# Reading a nanobody interface with a Nostocales helix-turn-helix protein

One aspartate on a target helix meets a tyrosine, a lysine and an arginine from the starting binder, a 117-residue nanobody. The target is a helix-turn-helix domain-containing protein from Nostocales, possibly just one domain of it.

Target sequence: MLLQLLVTLIEQFEETHYPILQGTPNSMLVHLMDARDTTTEALAEVIGSLEVALQIVNGDRTISKTQAEALANYFNVDTSLFT

Starting nanobody: QLQLVESGGGLVQAGGSMRLSCAASGFTLDYKAGWHRQAPGKQRELVAKIHGGGTYYDDSVKGRFTISRDNTKNTVYLQMNSLKVEDTAVYYCAAFDRYGYVFSRYWGQGTQVTVSS

Structure prediction before any mutation:
């Protein structure tokens, strides 16, 4: 019950506040993951850490230059999208 | 427990039709769902995908296959018409789900489709 309630609140928050943070590197990453059907597990492999990957996608951690280069290579896009 | 279960596969003559079904349990098929296939000796490939009001089809099946969803039955369908021998494969249902900021993919166990000439 509590877990299901938290799930529902997250989904409602996501629908209301889904990355309106346009122009940020983190929001660009989330959009690309959605567009390319990229799982968070796959992102964790590119980043090297599930914890860091989660912090990046939820906006709690900035994307480092090394991470930006790895992500650009993974998605076949310009590194500047993540900087 | 989270499951996708495919049904509806089997043997069909070339030129024939078949409908595959994929029912979800333990989660709702309300985001992205699709069908992939894997022919012997080949890699698994995306056949059709549905999300929101949009659909995508591989060029090899466009105009012959139709993906649809019935939210009241928590089920995704693949209607396959004008089947060809090269459509022979194991067909897998897939769901790509979004849970907050976490993206996950789930796979069914597959259903065999065999098209004979």

That aspartate is D34, and the target loop D37 to T39 follows closely. Numbering runs sequentially along each chain, without an antibody scheme. All structures and outcomes here are computed predictions, plausible but untested. Each round makes replacements in the parent sequence, the best nanobody so far.

## Round 1: G100E

Binder G100, in CDR3, has no steady target contact. Is the G100E variant predicted to be the better binder?

Result: No, it is predicted to be far worse, with no reliable bound arrangement. The loop may need glycine's small size or backbone freedom.

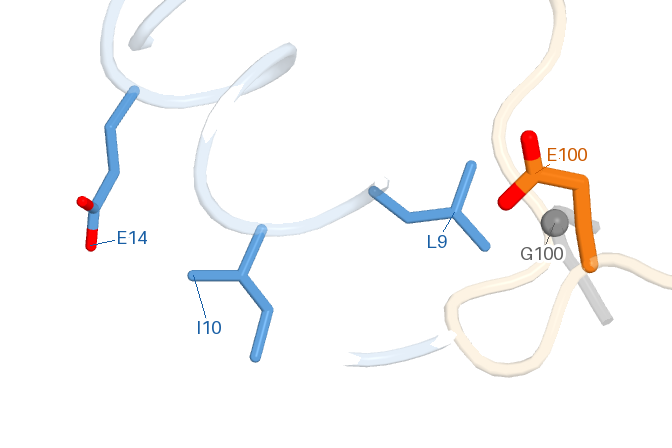
G100E near target L9, I10 and E14, with the old residue gray, the new one orange and target residues blue. Dashes in these pictures mark polar contacts in a single prediction; some don't hold up in repeat predictions, and the text doesn't count them.

## Round 2: G100D

Is G100D, which puts a shorter acid at the same non-contacting position, likely to make the binder stickier?

Result: No, likely much less sticky. The nanobody cannot be placed with confidence, suggesting that glutamate's length was not the whole problem.

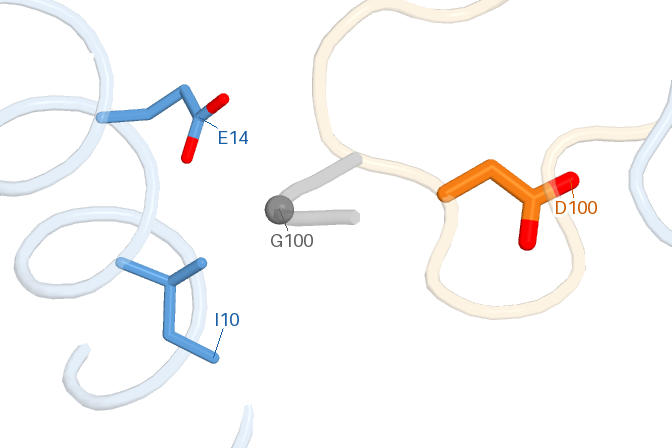
G100D, overlaid on the parent's pose, near target I10 and E14.

## Round 3: K32F+F96W

In CDR1, K32 forms salt bridges with target D34 and D37 and hydrogen-bonds to the D34 backbone. In CDR3, F96 rests against target D37, T38 and T39. Does K32F+F96W give better predicted affinity than the parent sequence has?

Result: No, far poorer predicted affinity, and no dependable docking. Phenylalanine cannot form salt bridges, and tryptophan may crowd the target loop, so either could be responsible.

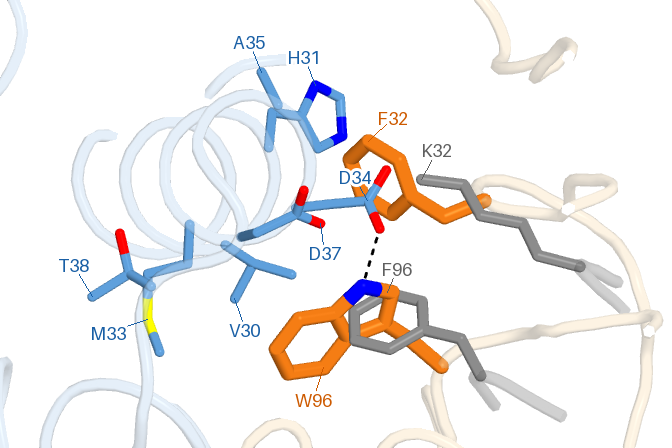
K32F+F96W with target residues including M33, D34, D37 and T38.

## Round 4: Y99P

Y99 in CDR3 makes no consistent target contact. Is the interaction likely to be reinforced by Y99P?

Result: No, likely severely undermined, leaving the complex uncertain. Lost contacts do not explain this, but removing the ring or restricting the backbone could reshape CDR3.

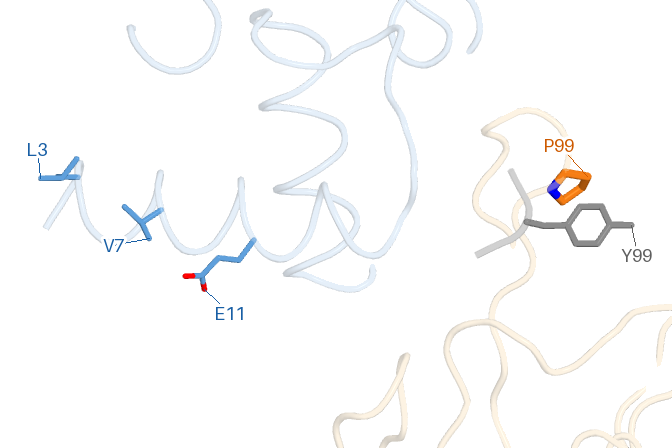
Y99P beside target L3, V7 and E11.

## Round 5: Y31N+Y101L

Y31 in CDR1 hydrogen-bonds to target D34, while Y101 in CDR3 lies against target V57 and N58. Could Y31N+Y101L give the binder a tighter hold?

Result: No, a much looser hold is predicted, without a trustworthy pose. The shorter side chains may fail to reach their partners, though their effects cannot be separated.

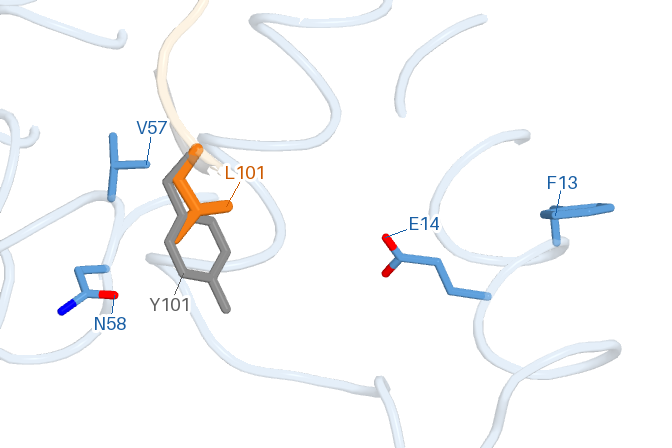
Y101L with target F13, E14, V57 and N58.

## Round 6: S104T

S104 in CDR3 only grazes target T39. Does the S104T variant gain or lose affinity?

Result: It gains predicted affinity and becomes the parent sequence. T104 still only grazes T39, but binder Y101 picks up packing against target V30. Threonine's branched side chain may steady the loop.

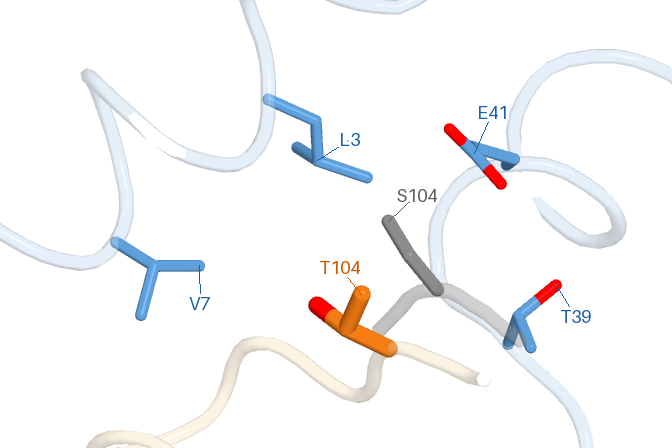
S104T with target L3, V7, T39 and E41.

## Round 7: D97P+G100R

In the current parent, CDR3's D97 has no steady target partner, and the G100 backbone hydrogen-bonds to target E14. Is D97P+G100R predicted to make the better binder?

Result: No, a far worse one is predicted, with no clear binding mode. Arginine might seem to suit E14, but losing glycine, adding proline or both may distort the loop.

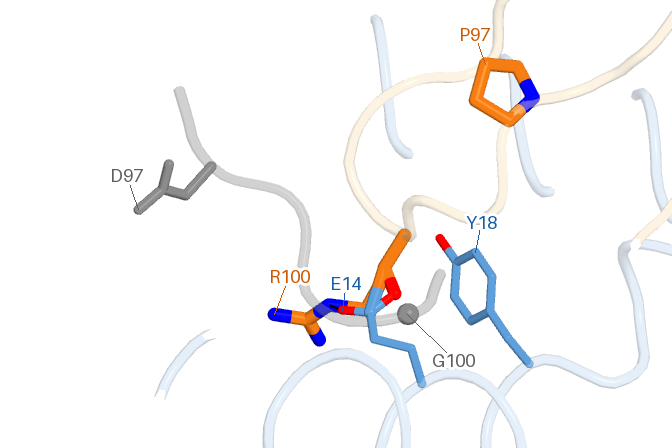
D97P+G100R near target E14 and Y18.

## Round 8: F96D

Binder F96 covers the target loop from D37 to T39. Is F96D likely to make the binder stickier?

Result: No, likely far less sticky, and no convincing complex emerges. Aspartate gives up a broad packing surface and may repel target D37.

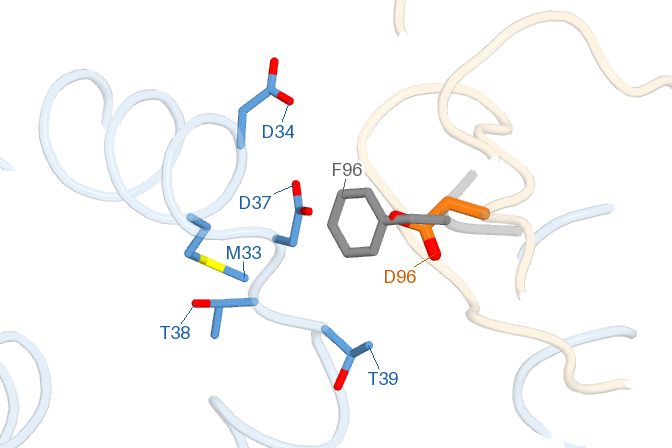
F96D, overlaid on the parent's pose, with target M33, D34 and D37 to T39.

## Round 9: G100Y

Binder G100 meets target E14 through its backbone. Does G100Y give better predicted affinity than the parent sequence has?

Result: No, predicted affinity is much poorer and the placement unreliable. Tyrosine is neutral, which points to crowding or backbone shape more than charge.

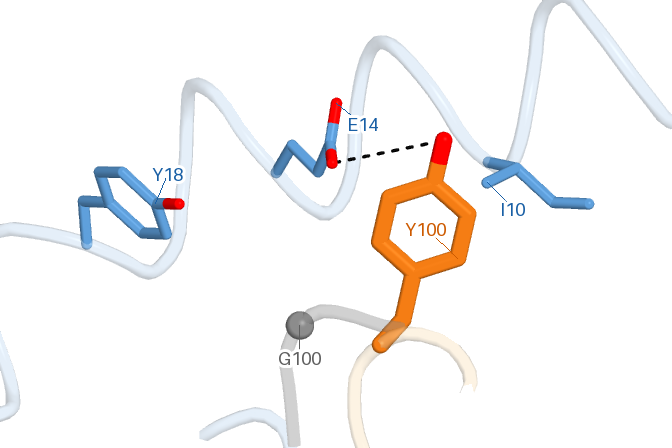
G100Y beside target I10, E14 and Y18.

## Round 10: F103Y

F103 in CDR3 nestles among target V30, M33, D34 and T39, while its backbone hydrogen-bonds with target T40. Is the interaction likely to be reinforced by F103Y?

Result: No, likely greatly undermined, with no settled pose. The added hydroxyl probably lacks room or a hydrogen-bond partner in this partly nonpolar patch.

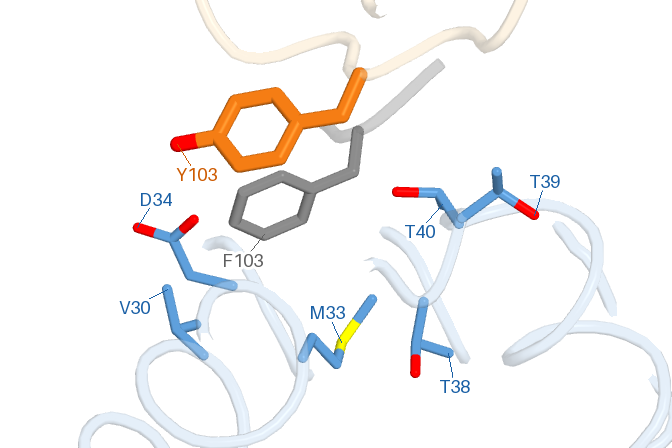
F103Y, overlaid on the parent's pose, among target V30, M33, D34 and T38 to T40.

## Round 11: G100N

Asparagine often tolerates backbone shapes that glycine adopts. Could G100N, at the binder's backbone link to target E14, give a tighter hold?

Result: No, the modelled hold is far looser and the bound geometry uncertain. Even a modest polar side chain seems too much here.

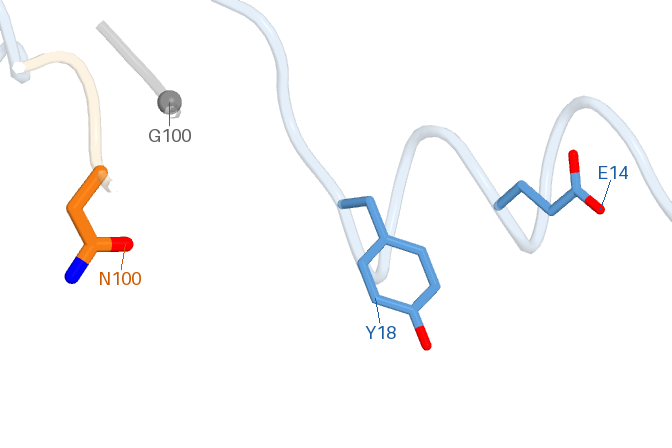
G100N near target E14 and Y18.

## Round 12: Y99A+V102D

In this parent's CDR3, Y99 leans on target V7 and E11, and V102 brushes target T40 and L54. Does the Y99A+V102D variant gain or lose affinity?

Result: It loses a great deal of predicted affinity and cannot be positioned reliably. Removing the ring, placing a charge near nonpolar L54, or both could account for it.

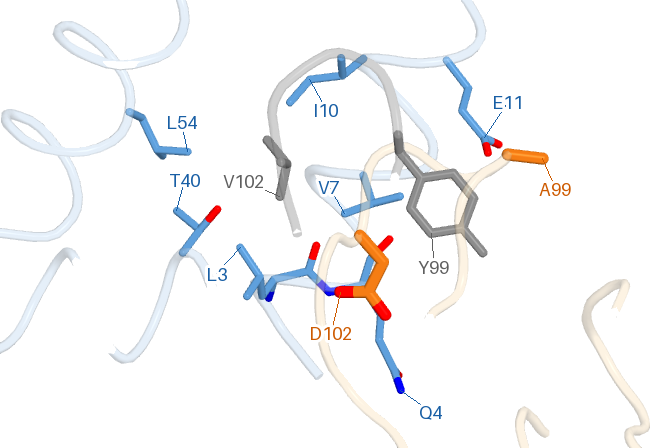
Y99A+V102D, overlaid on the parent's pose, with target residues including V7, E11, T40 and L54.

## Round 13: R105Q

R105 in CDR3 hydrogen-bonds to the backbone of target D37 and lies along target T39. Is the R105Q variant predicted to be the better binder?

Result: No, predicted far worse. Q105 only skims T39, and the nanobody shifts. Binder R98 and V102 gain packing against target Y18 and T40 respectively, but F103 loses its packing with T39. Arginine's reach probably helps fix the orientation.

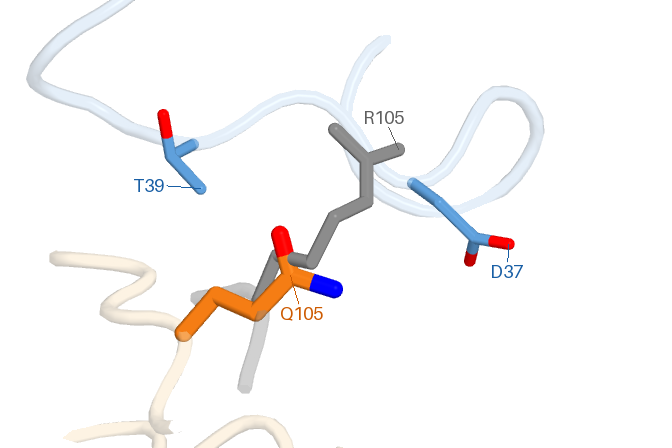
R105Q beside target D37 and T39.

## Round 14: D30T+G54S

Neither D30 in CDR1 nor G54 in CDR2 touches the target consistently. Is D30T+G54S likely to make the binder stickier?

Result: Yes, likely stickier, and both replacements join the parent sequence. Neither makes steady contact, but binder Y31 now packs against target D34. Subtle loop adjustment or less negative charge facing an acidic site might help, though neither replacement can be credited alone.

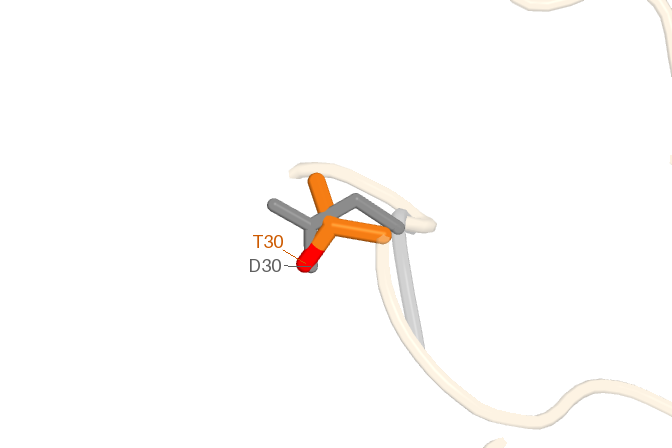
D30T, with no target residue close enough to draw.

## Round 15: D97E

Binder D97 sits between F96 and R98 without a lasting target contact. Does D97E give better predicted affinity than the parent sequence has?

Result: Yes, better predicted affinity, and the replacement is carried forward. E97 keeps the charge and also lacks a steady target partner, so contacts do not explain the gain.

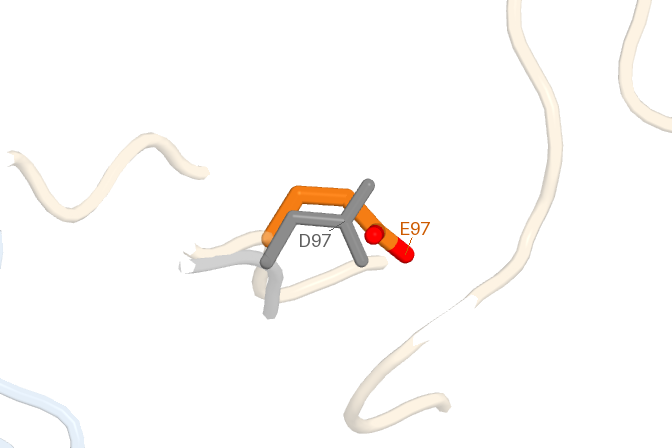
D97E, with no target residue near enough to appear.

## Round 16: R105T

Binder R105 still reaches the target's D37 backbone and T39. Is the interaction likely to be reinforced by R105T?

Result: No, likely undermined, so the parent sequence stands. T105 loses the hydrogen bond and keeps only a faint contact with T39, probably because it is too short.

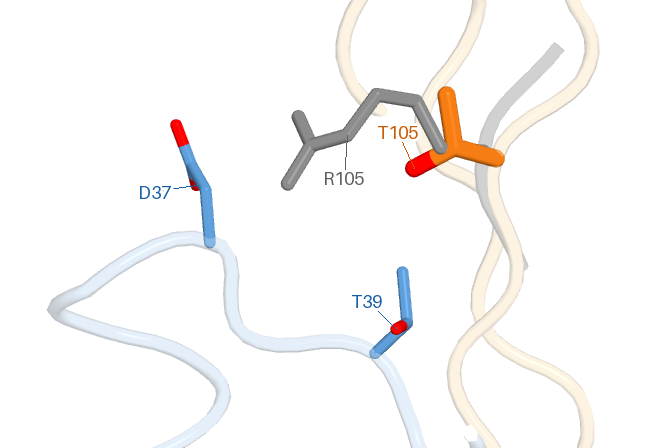
R105T beside target D37 and T39.

## What this target wants from a binder

The best design carries D30T+G54S+D97E+S104T and is predicted to bind far better than the start.

Final nanobody: QLQLVESGGGLVQAGGSMRLSCAASGFTLTYKAGWHRQAPGKQRELVAKIHGGSTYYDDSVKGRFTISRDNTKNTVYLQMNSLKVEDTAVYYCAAFERYGYVFTRYWGQGTQVTVSS

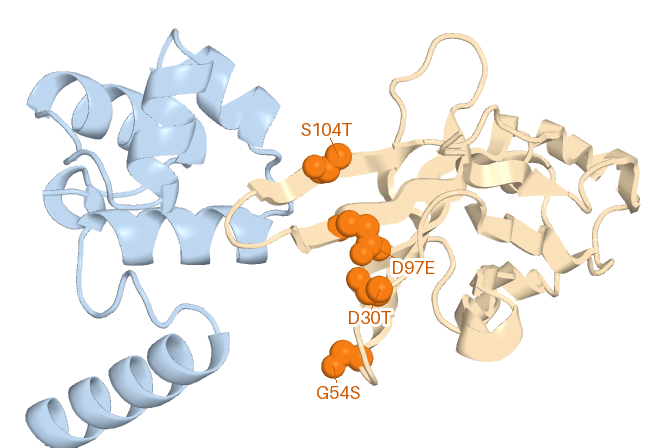
The final complex, with the target pale blue, the binder pale orange and side chains that differ from the start as orange spheres.

The predictions favor positive charges and hydrogen-bond donors around the target's D34 and D37. Binder K32 bridges both, R98 pairs with D34, and K49 in CDR2 pairs with D37. Y31 adds a hydrogen bond and packing at D34. These roles rest mainly on modelled contacts, since K49 and R98 are never replaced and Y31 and K32 change only in paired replacements.

They also favor phenylalanine at binder 96, over the target loop, and at 103, against target V30 and M33 with its backbone bonded to T40. A long arginine at 105 reaches the D37 backbone, and Y101 extends the packing to target V57.

The predictions argue against replacing binder G100, putting an acid at 96, adding a hydroxyl at 103 or shortening R105, and less directly against removing the Y99 ring. The favored changes are modest ones at positions with little or no target contact, which leave the main interface side chains in place.